Nanobody variants against a DjlA N-terminal domain-containing protein

The target is the co-chaperone DjlA N-terminal domain-containing protein from Bacteroidota: MGVEKDYLMRQLMMLFEVIQKILRHRRKGEDEEAEKQIQFFYEYLKIDEDVEKLSVEALIDLLEKDKNLVNEQLEMVAFVLKEQGELADSDDKRLDFFRKSYFILQKVERESISFSIDRQMKIAELSAYLN

The starting nanobody, numbered sequentially along its chain, is: QLQLVETGGGLVKPGGSLRLSCVVSGFSLDNYYMAWVRQAPGKELEWVSDIASGSDFIYYADSVKGRFTISTDNAKNTLYLQMSSLKPEDTAVYYCARPELLGVSLQIYWGQGTQVTVSS

Backbone model:
Amino acid sequence: MGVEKDYLMRQLMMLFEVIQKILRHRRKGEDEEAEKQIQFFYEYLKIDEDVEKLSVEALIDLLEKDKNLVNEQLEMVAFVLKEQGELADSDDKRLDFFRKSYFILQKVERESISFSIDRQMKIAELSAYLN
Amino acid sequence: QLQLVETGGGLVKPGGSLRLSCVVSGFSLDNYYMAWVRQAPGKELEWVSDIASGSDFIYYADSVKGRFTISTDNAKNTLYLQMSSLKPEDTAVYYCARPELLGVSLQIYWGQGTQVTVSS
């Protein structure tokens, strides 16, 4: 295996664990703990910017062009954005997070040769809310 | 048929040792990442360790560094986890796992798990 793919794979496995922690904490109503894991997720990817203040287009440009993230990492950012929407305390914040998650997942879907059932299910859930 | 079968779990006193084995079939483990993942009762999954077979690219969670050693025997198609200085907090079901990218998505193939109980 190549060294660059080994580092990406290690990162994705770590991020998978973080996403599972976010989901379980949210499902248990442990919102503060879920938010700590979300903060760790962004810190691990070196995303210091306030994603709430960015348009969808500016966020995608930040992730790809400034942070040099690839679609494997973008998909995981979209999963976290969906969880942030689930945790949101206002309809405006929830809509914003879900919209960002949705457009990133659609971008990843268009650029992927392989289908993912999990990505498709999340797209469908978000589409139902947004439309 | 892809299978991952864990063995070697059991009851052990604090400070003791166990070696977990995961015999794989349906693929050669030397072409994949292999991982140990644990879940304590009522807790979330914790990624314990992983290895890309035939490389120095090894990961350990901070909670197990210096106590656990991951290894492979490619001739036997077997993944190992040597656990030493066991603590009650190491009590969990331990899963052998093969993470893989299908396109851009992470997919994980899981074994059935083996129970490790560390108790006085």

Every structure here is modelled, and every effect on binding comes from a computed interface score rather than an experiment.

1. The first mutant, S53V in the binder's CDR2, ranks higher than the start. The starting nanobody has no reliable placement on the target, whereas this one can be placed. Yet V53 makes no consistent contact with the target, so the contacts do not explain the gain. This mutant becomes the parent sequence, the design we build on and compare against.

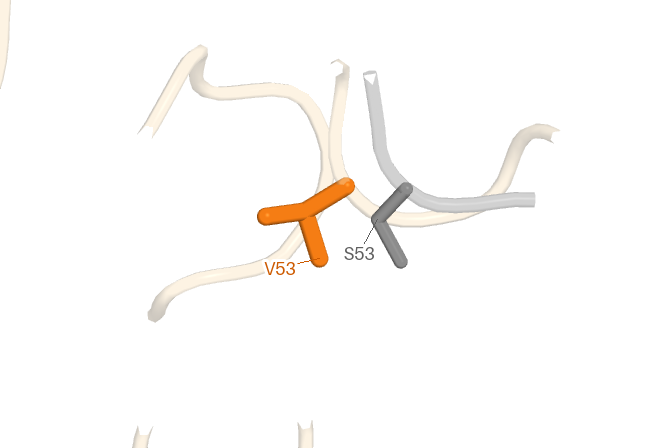
S53V, with the old side chain gray and the new one orange; target residues are blue in close-ups, but none is near enough to appear here. These views use one predicted model apiece and draw its polar contacts as dashes; only those that persist from model to model count as bonds in the text.

2. F57V+Y59E, also in CDR2, is predicted to be severely damaging. In the parent sequence, binder F57 lies against target D6, Y7 and R10, and binder Y59 also rests on R10. The mutant has no dependable docking. Aromatic rings make good partners for the flat end of an arginine, so losing both may be the cause, though we cannot separate the two replacements.

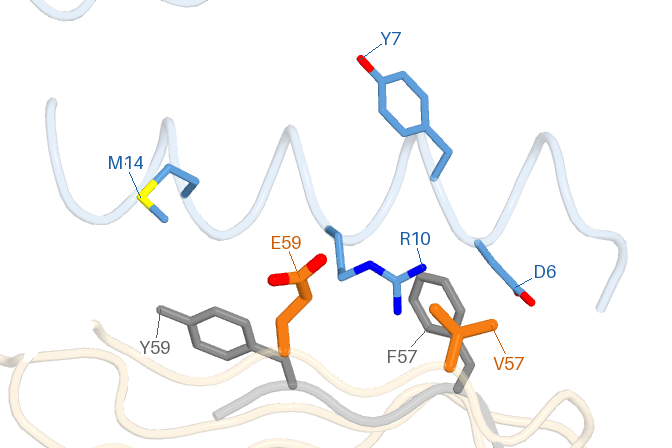
F57V+Y59E, with target D6, Y7, R10 and M14.

3. With Y33F+L101D, the nanobody is predicted to bind more weakly. Its CDR1 residue Y33 normally hydrogen-bonds to target D6 and lies against D6 and M9, while L101 in CDR3 meets target M9, L12 and E72. The mutant docks differently: F33 sits against target Y7, Q11, M14 and Y44, and D101 only grazes target Y7, L8, Q11 and Q73. Either the missing hydroxyl or a charge facing a hydrophobic patch could drive the shift.

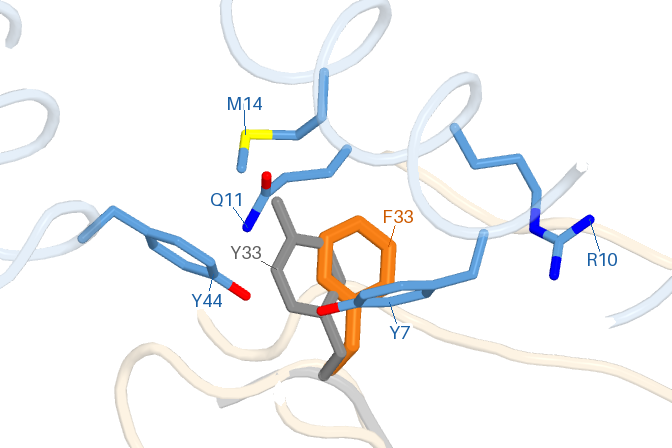
Y33F, with the old binder laid onto the new pose, beside target Y7, R10, Q11, M14 and Y44.

4. N31L+D50G ranks far lower. Binder N31, in CDR1, has no lasting target contact, but D50, in CDR2, forms a salt bridge with target R10 and touches target M13. The mutant cannot be placed with confidence. Glycine removes the charge that complements the arginine, making D50G the likelier cause, although this pair does not isolate it.

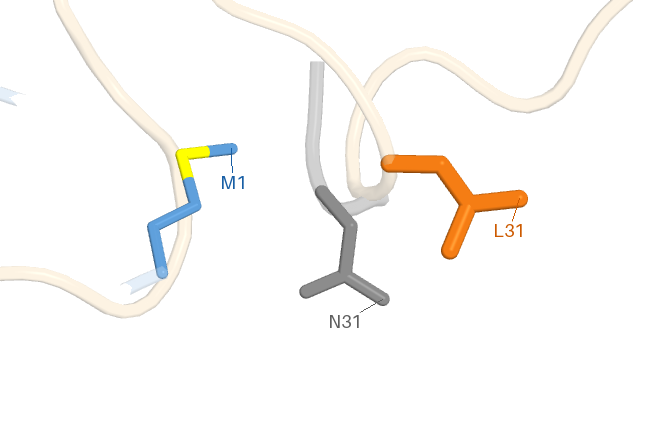
N31L, with the variant laid onto the earlier design's pose, near target M1.

5. N31T+V53A, in CDR1 and CDR2, is superior by the score. Neither position holds a steady contact with the target before or after, so the contacts offer no explanation. An indirect effect on loop shape is possible, from either replacement. Both are carried forward in the new parent sequence.

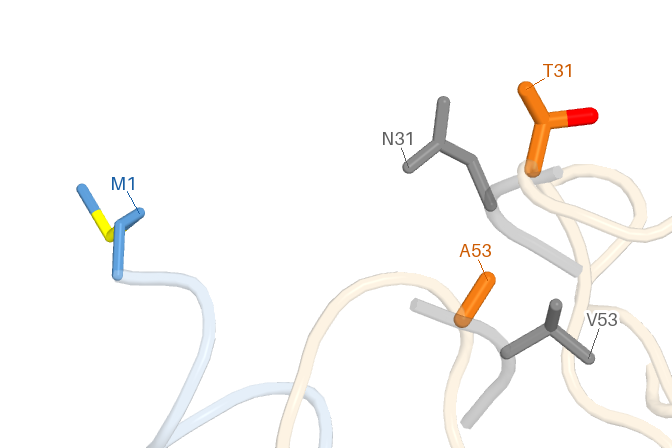
N31T+V53A, with target M1.

6. Y59I+G103A is predicted to bind much more weakly. In the parent sequence, Y59 leans on target R10, and the backbone of G103, in CDR3, hydrogen-bonds to S114 in a target loop. No convincing complex emerges for the mutant. Isoleucine lacks tyrosine's flat face, and alanine restricts backbone shapes that glycine allows, so either could be responsible.

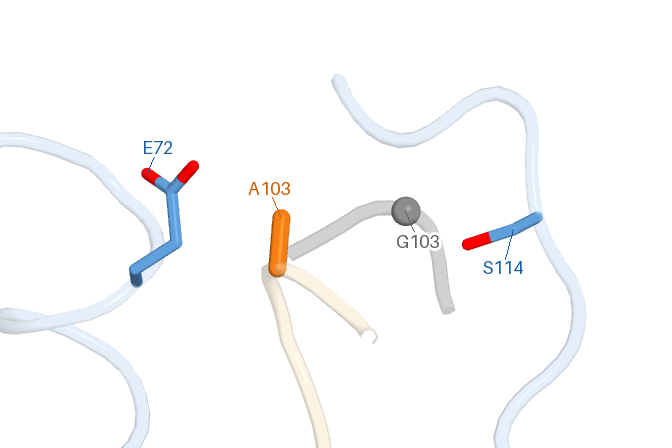
G103A, with the variant laid onto the earlier design's pose, beside target E72 and S114.

7. T31N+P99V is predicted to be advantageous. Binder position 31 returns to asparagine, still without a steady partner. In CDR3, V99 touches target M13 just as the proline does, while binder L102 loses a backbone hydrogen bond to target S114. Valine may free the loop's backbone while keeping the hydrophobic contact, but the contacts do not explain the gain, and neither replacement is isolated. Both enter the parent sequence.

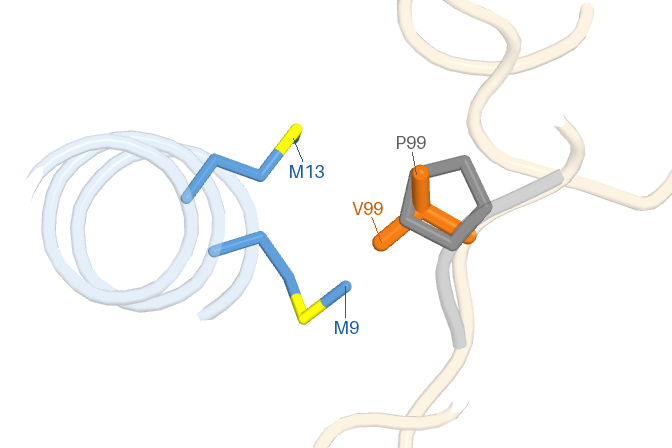
P99V, with target M9 and M13.

8. The CDR3 mutant L102I+S105R is far inferior by the score. Binder L102 only brushes target S114 and F115, and isoleucine still brushes S114. More changes at binder position 105, where serine hydrogen-bonds to target E75 and R119, but arginine merely skims target S116 and D118. A long, positive side chain plausibly fits poorly beside the target's own arginine.

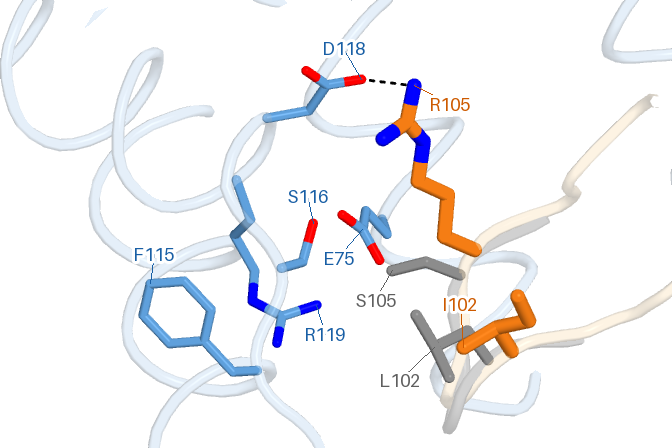
L102I+S105R, with target E75, F115, S116, D118 and R119.

9. Y59D, on its own, ranks far lower. The parent's tyrosine lies against target R10, and with aspartate the nanobody has no reliable placement. An acid near an arginine might look attractive, but binder D50 already supplies one. Together with the mutants carrying glutamate and isoleucine here, this suggests that position 59 needs its broad aromatic surface.

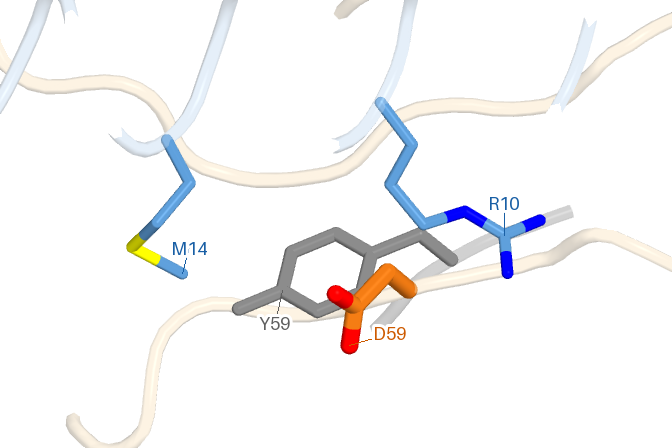
Y59D, with target R10 and M14.

10. The replacement L101N is predicted to be highly damaging. Binder L101 nestles against target M9, L12 and E72, and the asparagine mutant cannot be docked confidently. Asparagine is close to leucine in size but polar, so hydrophobic character probably matters here. That also fits the earlier mutant containing L101D.

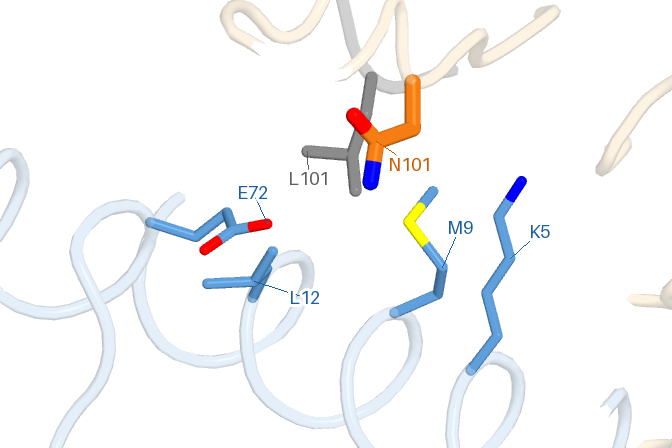
L101N, with the variant laid onto the earlier design's pose, beside target K5, M9, L12 and E72.

11. For A52K+L106V, much weaker binding is predicted. Binder A52, in CDR2, just reaches target D6, while L106, in CDR3, sits among the target's hydrophobic M9, L12, F16 and M76. The mutant yields no trustworthy complex. Valine may be too short for that patch, or lysine too bulky for its site despite the nearby acid.

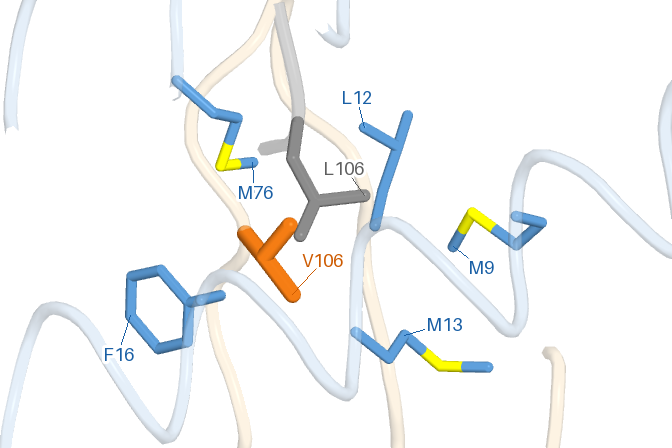
L106V, with target M9, L12, M13, F16 and M76.

12. L102R+S105N ranks far below the parent sequence. Binder R102 keeps a faint contact with target S114 but loses leucine's with F115. Binder N105 still hydrogen-bonds to target E75, but its other partner is now target S116 instead of R119. The particular geometry of serine's bonds may matter, although the added charge at position 102 could also contribute.

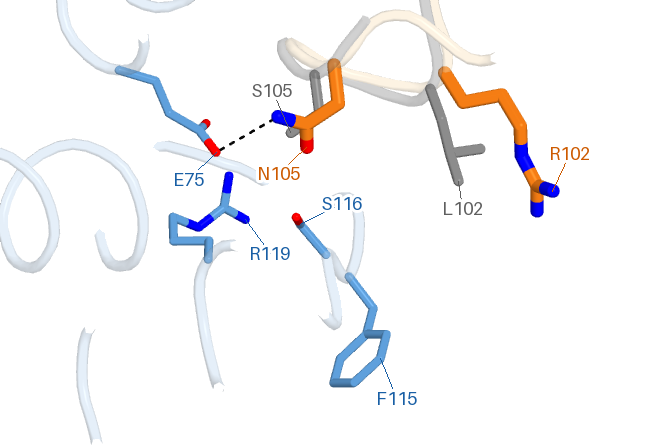
L102R+S105N, with target E75, F115, S116 and R119.

13. L102F is predicted to be tolerated, ranking about level with the parent sequence, which we keep. Leucine's glancing contacts with target S114 and F115 give way to firmer contact with S114, for no evident benefit. This tolerance hints that losing binder S105 explains the two earlier CDR3 pairs, though isoleucine and arginine at 102 are not tested alone.

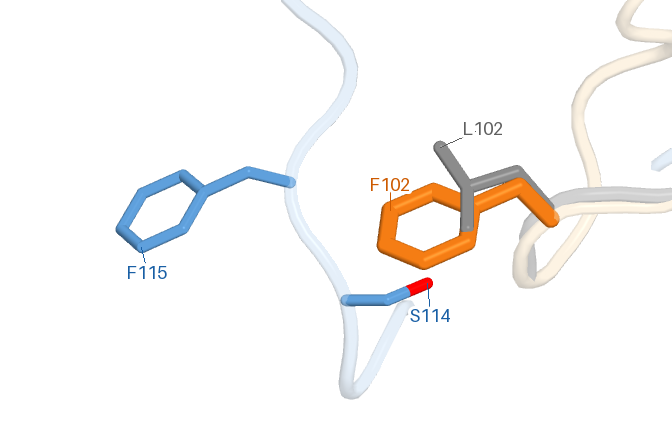
L102F, with target S114 and F115.

14. V104G, in CDR3, is inferior by the score. Valine rests against target N71 and E72, whereas glycine only grazes target E72 and E75. Neighbouring binder G103 gains a backbone hydrogen bond to target R119, but that apparently does not make up for the lost side-chain packing or a more flexible loop.

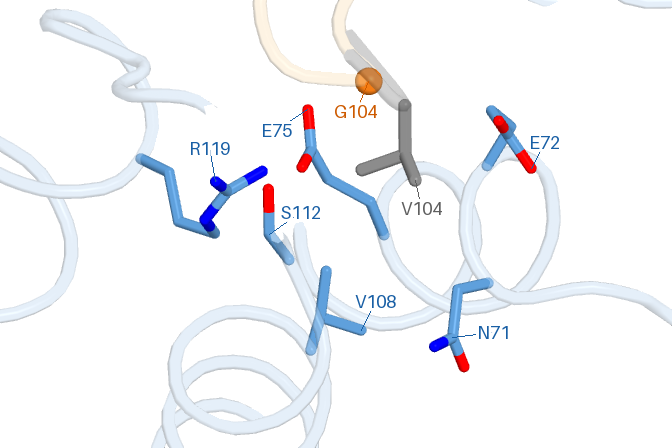
V104G, with target N71, E72, E75, V108, S112 and R119.

15. The Y33L mutant is predicted to bind far more weakly. The parent's tyrosine hydrogen-bonds to target D6 and lies against D6 and M9, while the leucine version has no well-defined docking. Leucine offers neither ring nor hydroxyl, so hydrophobic bulk alone seems insufficient. The earlier mutant containing Y33F is consistent with a role for the hydroxyl.

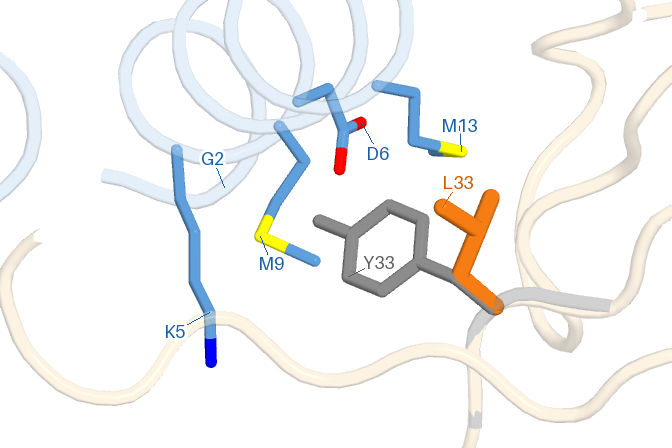
Y33L, with the variant laid onto the earlier design's pose, beside target G2, K5, D6, M9 and M13.

16. G54A+S55Y, in CDR2, is predicted to be strongly damaging. Binder G54 has no persistent target contact, and S55 scarcely reaches target D6, yet the mutant cannot be reliably placed. Such sparse contacts do not explain the loss. The turn may need a flexible glycine, or have no room for tyrosine.

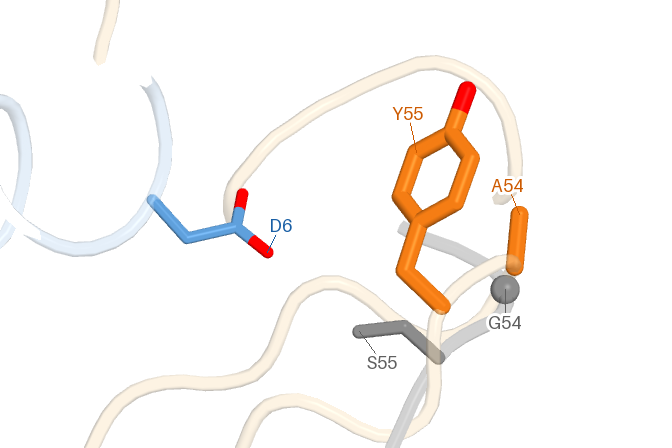
G54A+S55Y, with the variant laid onto the earlier design's pose, near target D6.

17. Y33L+L106Y ranks much lower. The nanobody docks in a different way: its L33 meets target R10, Q11, M14 and Y44 instead of D6 and M9, and its Y106 meets target Y7 and L8, away from the hydrophobic patch around F16. Y33L alone is already predicted to be very damaging, so we learn only that L106Y does not rescue it.

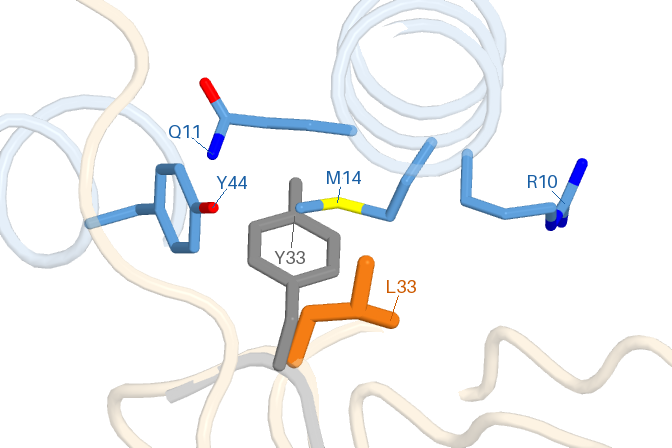
Y33L, with the old binder laid onto the new pose, beside target R10, Q11, M14 and Y44.

The highest-ranked design is mutant 7, which differs from the start by S53A+P99V. It ranks far above the start, and its interface is predicted with moderate confidence. Its sequence is: QLQLVETGGGLVKPGGSLRLSCVVSGFSLDNYYMAWVRQAPGKELEWVSDIAAGSDFIYYADSVKGRFTISTDNAKNTLYLQMSSLKPEDTAVYYCARVELLGVSLQIYWGQGTQVTVSS

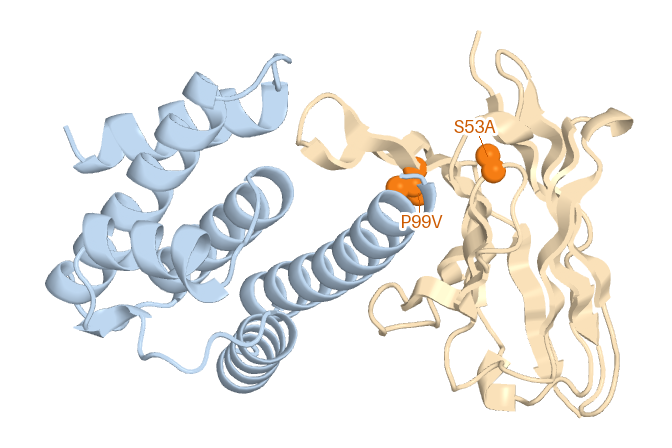
The whole final complex, with the target pale blue, the binder pale orange and the side chains that differ from the start as orange spheres.

So what does this target want from a binder? The predictions favor hydrophobic side chains over the helical surface formed by target M9, L12, M13, F16 and M76. Binder V99, L101, L106 and I108 supply them, with the clearest evidence for L101. The binder's framework joins in, although none of these mutants tests it: W47 covers target M13, F16 and E17, and K43 and E44 reach target R24.

Around target D6 and R10, the predictions favor aromatic rings and well-placed polar groups: tyrosine at binder position 33 for its hydrogen bond, aspartate at 50 for the salt bridge, and rings at 57 and 59. Single replacements support Y33 and Y59, while the case for D50 and F57 rests on paired ones. Near target E72, E75, S114 and R119, they favor a compact CDR3 stretch, with glycine at 103, valine at 104 for packing and a small hydrogen-bonding serine at 105. Of these three, only V104 is tested alone.

The predictions argue against polar residues at binder position 101, trading the interface rings for acids or aliphatic chains, and stripping the side chain from 104. Less certainly, they disfavor enlarging the small residues at 52, 54, 55 and 105. Position 102 has room for phenylalanine, and position 53 shows that a residue can affect predicted binding without any steady contact with the target.